Editing a minibinder against an AraC effector-binding domain

The target was an AraC effector-binding domain-containing protein from Bacillota.

Target sequence: MDYKIIEKDSFTVMGASKTFKYDSAKTEIPKFWLEVHQPEKKKGVCGMYGISIDESMGSDEFEYLIADNYNPAAEIPEGFVTKVIPAYTWAVFACRGGMPRSLQDVNKKIFSEWLPNSKDYEIAAGYNIEMYSDPAKYTKGIQDEKYYSEIWIPVKKK

Starting binder sequence: MSSALKKLEKRAYSQIFAAIAYFLYKDVLRERGKKDELTEEDEEEVNKRMDELEKEFDKILDEI

All structures were computed rather than measured, as was every verdict on whether an edit strengthened binding, weakened it or left it alone.

1. R11I/R30F, both in the binder's first helix, gave a large predicted loss of binding relative to the starting design. Binder Arg11 had hydrogen-bonded to target Tyr22, Ser52 and the backbone of Gly126. Isoleucine still touched target Tyr22 and Phe62, but its hydrocarbon side chain could form none of those bonds. Binder Arg30 had rested against target Ala136, whereas phenylalanine found no lasting partner. The missing hydrogen bonds were a plausible cause, although the two edits were not separated. Neither was kept.

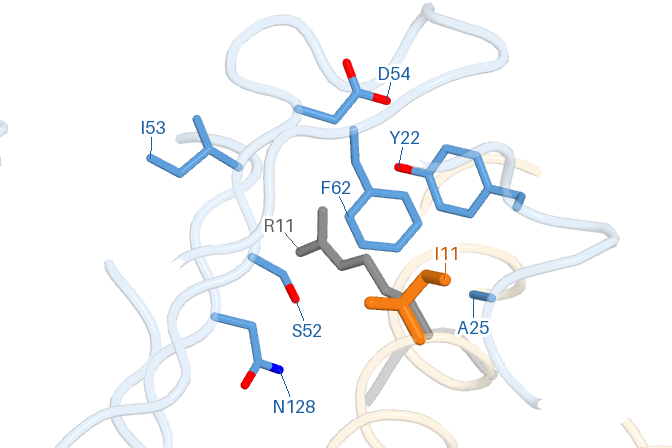
R11I, with the old side chain in gray, the new one in orange and target residues, including Tyr22, Ser52 and Phe62, in blue. Dashes in these pictures mark polar contacts in a single prediction; the text follows the consensus of the predictions, so the two can differ.

2. K7R/I16S, in the first helix, was predicted to bind more tightly than the starting design. Binder Arg7 retained the lysine's contacts with target Tyr22 and the Ser59 backbone, but lacked its salt bridge to Asp54. Binder Ile16 had lain against target Pro100, Leu103, Gln104, Asn107 and Glu130. The smaller serine touched Leu103 and hydrogen-bonded through its backbone to Glu130, while the backbone of binder Ala12 gained a bond to target Asn107. Removing bulk may have let the helix settle against these polar residues. With both edits, this became the best design so far.

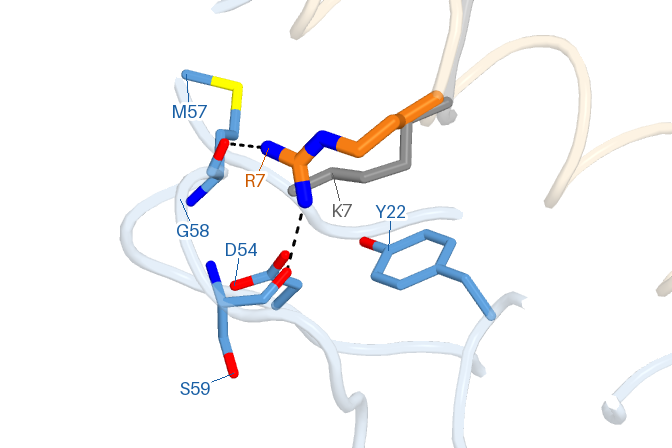
K7R beside target Tyr22, Asp54, Met57 and Ser59.

3. S14I, alone in the first helix, brought a predicted gain and was carried forward. Serine had touched target Ala25 and Lys26, and isoleucine touched only Ala25. Next door, binder Gln15 gained contact with target Asn128, including a hydrogen bond to its backbone, and binder Leu8 reached target Ile123. Isoleucine is more hydrophobic than serine and generally better suited to a helix, so it may have covered Ala25 more effectively or steadied its neighbors.

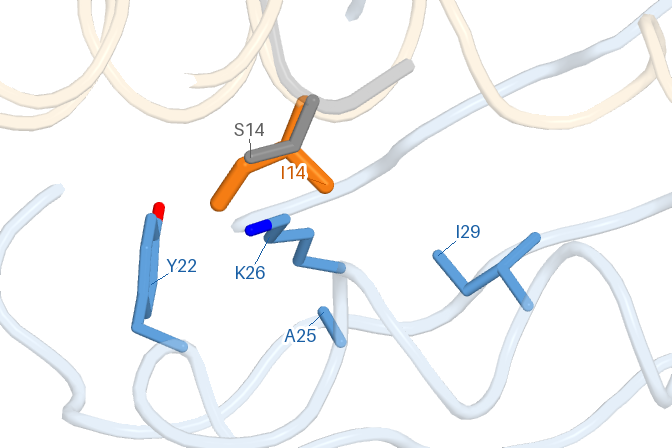
S14I with target Tyr22, Ala25, Lys26 and Ile29.

4. R7K/E9Q left predicted binding about the same as in the best design so far and was not adopted. Early in the first helix, binder Lys7 met target Tyr22 and the Ser59 backbone, as arginine had, and binder Gln9 took over the glutamate's contact with target Phe111. Such tolerance of lysine suggested that the gain in design 2 owed more to I16S, though that edit was never tested alone.

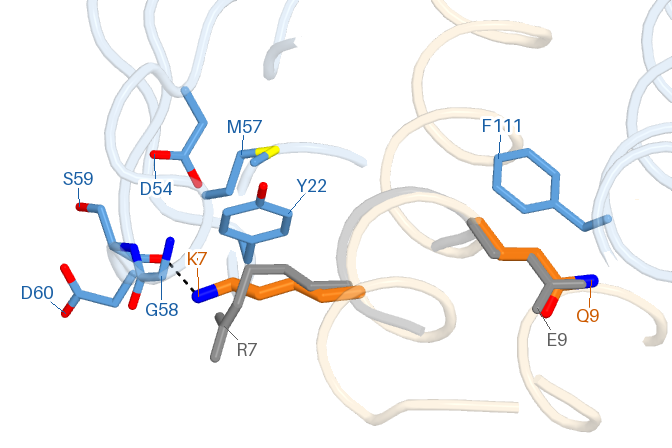
R7K/E9Q near target Tyr22, Gly58, Ser59 and Phe111.

5. With A4I/Q15V in its first helix, the binder was predicted to bind more weakly. Binder position 4 only grazed target Met57 with either side chain. Binder Gln15, however, had hydrogen-bonded to target Ser52 and the backbones of Gly50 and Asn128. Valine offered only nonpolar contact with target Phe62 and Tyr64, and binder Arg11 also lost its bond to Ser52. The likeliest explanation was that this site favored the reach and hydrogen bonding of the glutamine amide. Both edits were dropped.

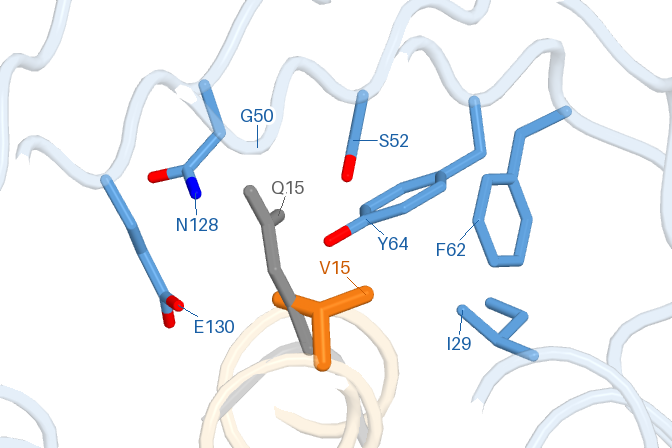
Q15V among target Gly50, Ser52, Phe62, Tyr64 and Asn128.

6. A19P/A21E, midway along the first helix, produced a predicted gain and became the best design so far. Binder Pro19 sat against target Trp33 and Tyr132, as alanine had. Binder Glu21 made fuller contact with target Leu34, which alanine had scarcely reached. Proline usually strains a helix, but its ring can fit well against aromatic faces, and the methylene groups of glutamate can lie along a leucine. Either effect could have contributed, even as binder Leu8 lost contact with target Phe111 and Ile123.

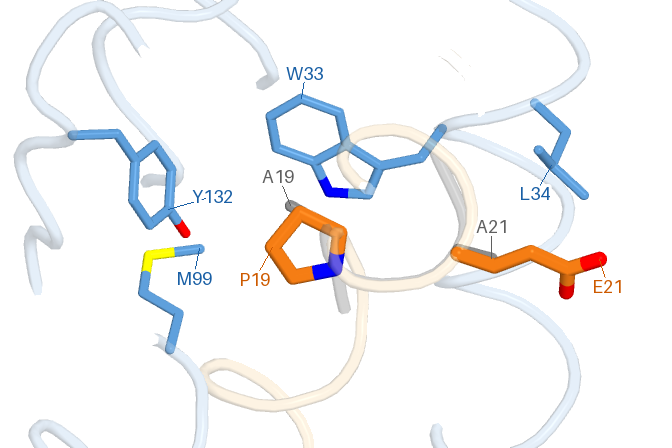
A19P/A21E with target Trp33, Leu34, Met99 and Tyr132.

7. E56D/L61F, in the second helix, made no appreciable difference to predicted binding. Binder Glu56 had formed a salt bridge with target Arg101, which the shorter aspartate did not maintain. Binder Phe61 leaned on target Lys26 just as leucine had. The salt bridge therefore seemed dispensable, as ion pairs often are when water competes for them. The edits were set aside.

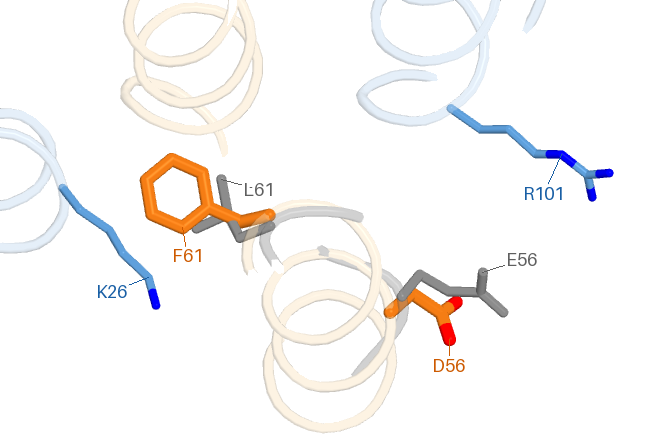
E56D/L61F with target Lys26 and Arg101.

8. L8Y/R11Q, in the first helix, was predicted to bind about as tightly as the best design so far and was not kept. Binder Leu8 had touched only target Met57. Tyrosine also reached target Phe111, Ile123 and Gly126 through Asn128, bonding to the Tyr127 backbone. Binder Gln11 preserved the arginine's hydrogen bond to target Ser52 but lost the one to the Gly126 backbone. Either polar glutamine was an adequate substitute, or the tyrosine offset its cost.

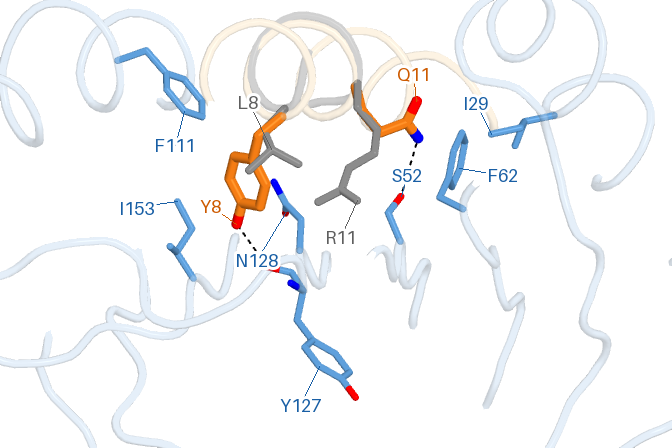
L8Y/R11Q among target Ser52, Phe62, Phe111, Tyr127 and Asn128.

9. After L8F/D36G, predicted binding was essentially unchanged. In the first helix, binder Phe8 exchanged the leucine's contact with target Met57 for a broad patch that included Phe111, Ile123, Tyr127 and Ile153. In the binder's loop, Asp36 had only brushed target Pro39, and glycine made no persistent contact. Covering more of the target thus brought no evident net benefit, and neither edit was retained.

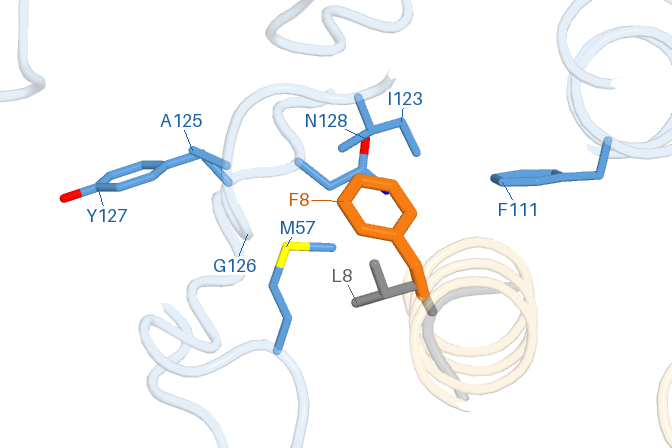
L8F near target Met57, Phe111, Ile123 and Tyr127.

10. D27E/L61Y gave neither a predicted gain nor a loss. Late in the first helix, binder Glu27 reproduced the aspartate's contact with target Gly141 and its hydrogen bond to the Ile142 backbone, so this target loop apparently accepted an acidic side chain of either length. In the second helix, binder Tyr61 replaced leucine against target Lys26. The best design so far stood.

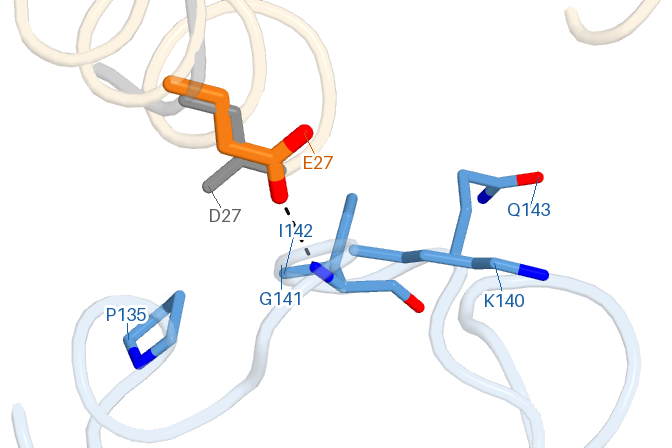
D27E beside target Lys140, Gly141, Ile142 and Gln143.

11. Y13V/E56W held predicted binding at about the same level and was not carried forward. In the first helix, binder Tyr13 had spanned target Gln104, Asn107 and Lys108, bonding to the Lys108 backbone, while valine reached only Gln104. In the second helix, binder Trp56 traded the salt bridge for contact with target Pro100, Arg101 and Gln104. The larger residue may have compensated for the smaller, or neither position mattered much.

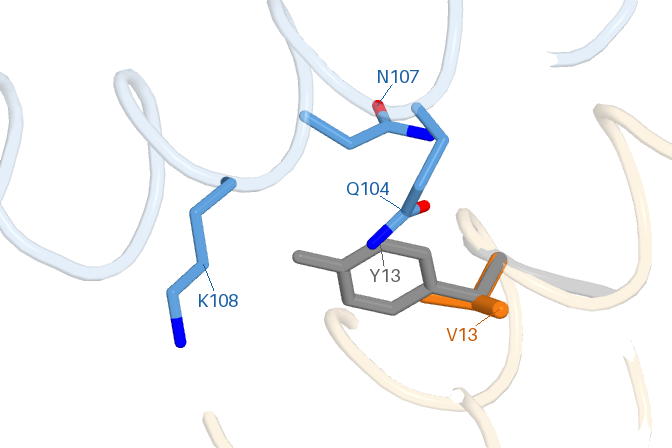
Y13V with target Gln104, Asn107 and Lys108.

12. A18G, in the first helix, had no clear effect on predicted binding. The methyl group of binder Ala18 had nestled against target Ile29 and Pro30, whereas glycine only skimmed these residues and Trp33. Because this edit came alone, it suggested that the methyl contact contributed little. Alanine stayed in place.

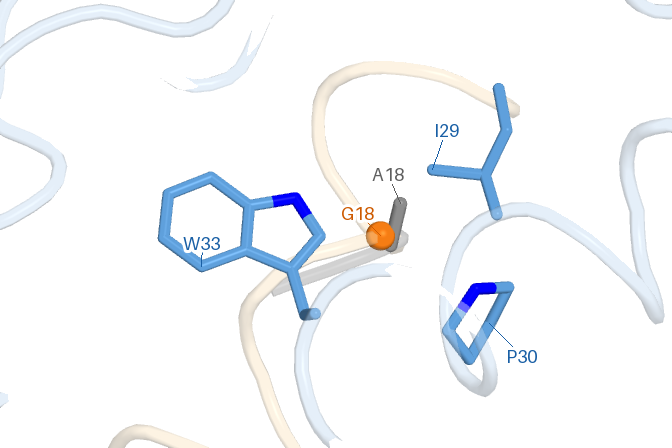
A18G next to target Ile29, Pro30 and Trp33.

13. L61F by itself was predicted to bind much like the best design so far and was not adopted. Near the end of the binder's second helix, leucine and phenylalanine both lay against target Lys26. Together with designs 7 and 10, this suggested that an aromatic ring offered the lysine's long side chain no better a partner than leucine did.

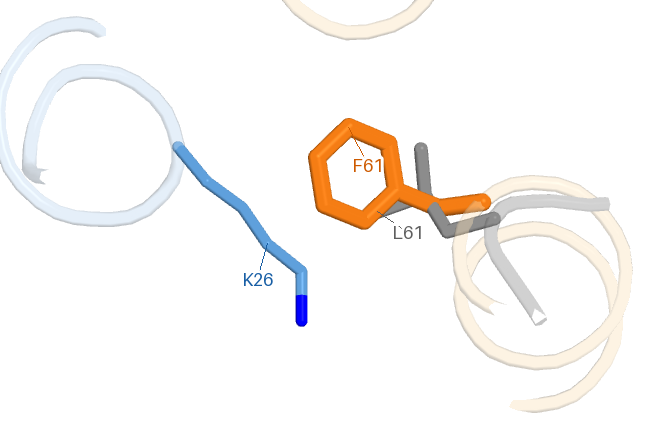
L61F beside target Lys26.

14. I20Y/F57W was predicted to bind far more weakly and was discarded. In the first helix, binder Tyr20 kept the isoleucine's contacts with target Met99, Pro100 and Ile142 and added a hydrogen bond to Gln143. In the second, binder Trp57 remained against target Lys26. Elsewhere, binder Gln15, Phe23 and Leu24 lost packing with target Asn128, Pro135 and Gln143, respectively. Extra bulk at either edited position may have disturbed the fit, but these contact changes did not fully explain so large a loss.

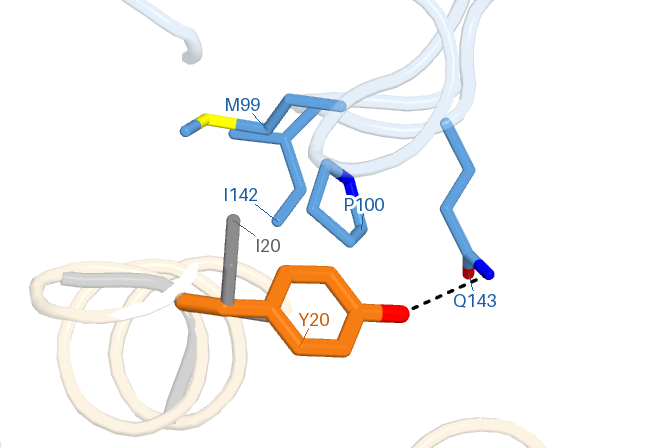
I20Y among target Met99, Pro100, Ile142 and Gln143.

15. R11P/R30A, in the first helix, led to a large predicted loss and was rejected. The binder could not be placed reliably on the target, so its new contacts were unknown. Proline could not have supplied the side-chain bonds from binder Arg11 to target Ser52 and Gly126, and it may have distorted the helix here. Alanine also removed most of binder Arg30, which had touched target Pro135 and Ala136. As in design 1, both arginines changed together, leaving their shares unresolved.

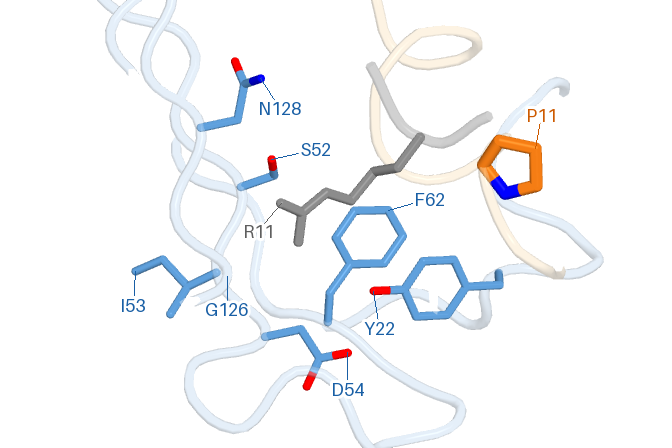
R11P laid onto the earlier design's pose, near target Tyr22, Ser52, Phe62 and Gly126.

16. With F17W/A18F in the first helix, predicted binding stayed about level. Binder Trp17 kept the phenylalanine's contact with target Pro100 and added Lys26. Binder Phe18 touched target Ala25, Ile29 and Tyr64, where alanine had met Ile29 and Pro30. Binder Arg11 switched a hydrogen bond from target Ser52 to Tyr22. The interface seemed able to absorb the larger rings by rearranging, and the edits were not kept.

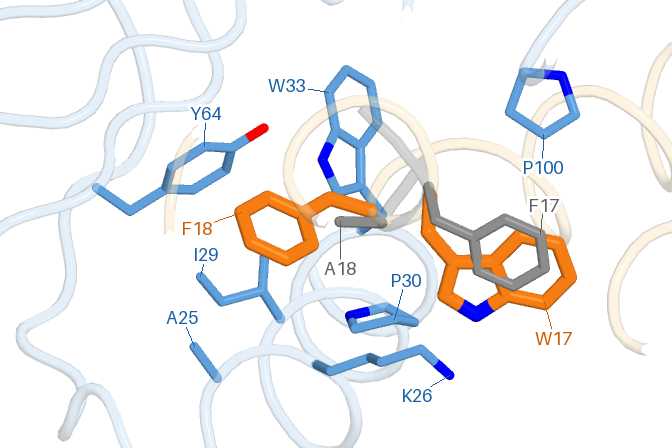
F17W/A18F with target Ala25, Lys26, Ile29, Tyr64 and Pro100.

17. R7K/E9Y, early in the first helix, yielded no real change in predicted binding and was left out. Binder Lys7 touched target Tyr22, as arginine had, and bonded to the Ser59 backbone. Binder Tyr9 extended the glutamate's contact with target Phe111 to Asn107 and Lys108. Meanwhile, binder Tyr13 lost its contact with Asn107 and its bond to Lys108, so the two tyrosines may have competed for one surface.

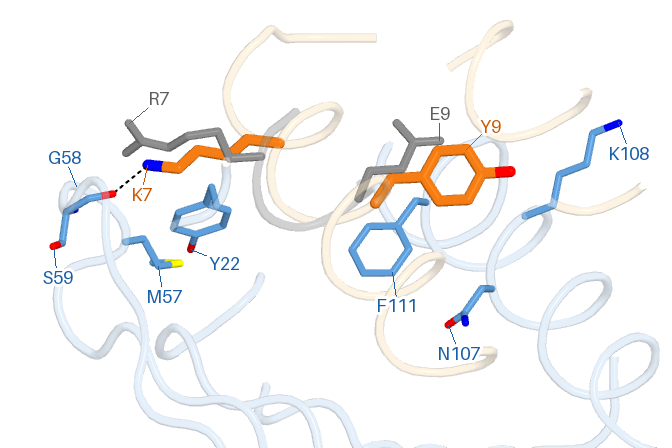
R7K/E9Y near target Tyr22, Ser59, Asn107, Lys108 and Phe111.

The best design overall was design 6, which carried K7R/S14I/I16S/A19P/A21E. It was predicted to bind far more tightly than the starting design, and its interface was modelled with confidence.

Final binder sequence: MSSALKRLEKRAYIQSFAPIEYFLYKDVLRERGKKDELTEEDEEEVNKRMDELEKEFDKILDEI

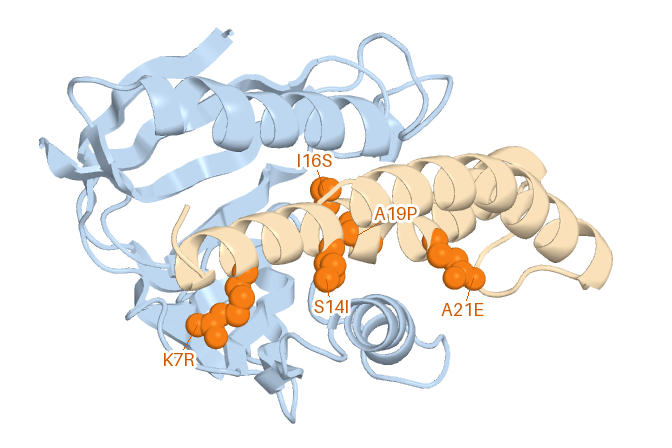
The final complex, with the target in pale blue, the binder in pale orange and the side chains that differ from the start as orange spheres.

The predictions favored a binder whose first helix carried most of the interface, with long polar side chains at positions 11 and 15. Binder Arg11 and Gln15 hydrogen-bonded to target Ser52 and nearby strand backbones, and glutamine at 11 was tolerated alongside Tyr8. Around them, the favored binder residues were a hydrophobic Ile14 against target Ala25, the only gain traced to a single edit, and probably a small Ser16 near target Leu103 and Glu130. Binder Pro19 and Glu21 were favored as a pair, facing target Trp33, Tyr132 and Leu34. Nonpolar binder Ile20 and Phe23 covered target Met99 and Ile142, although Phe23 was never varied.

The predictions argued against isoleucine or proline at binder position 11 combined with removal of Arg30, against valine at 15 (tested with A4I), and against enlarging positions 20 and 57 together. Designs with larger aromatic residues at binder positions 8, 9, 17, 18, 56 or 61 showed no predicted gain. Preserving the polar anchors and a close fit along the first helix appeared to matter more than adding contact surface.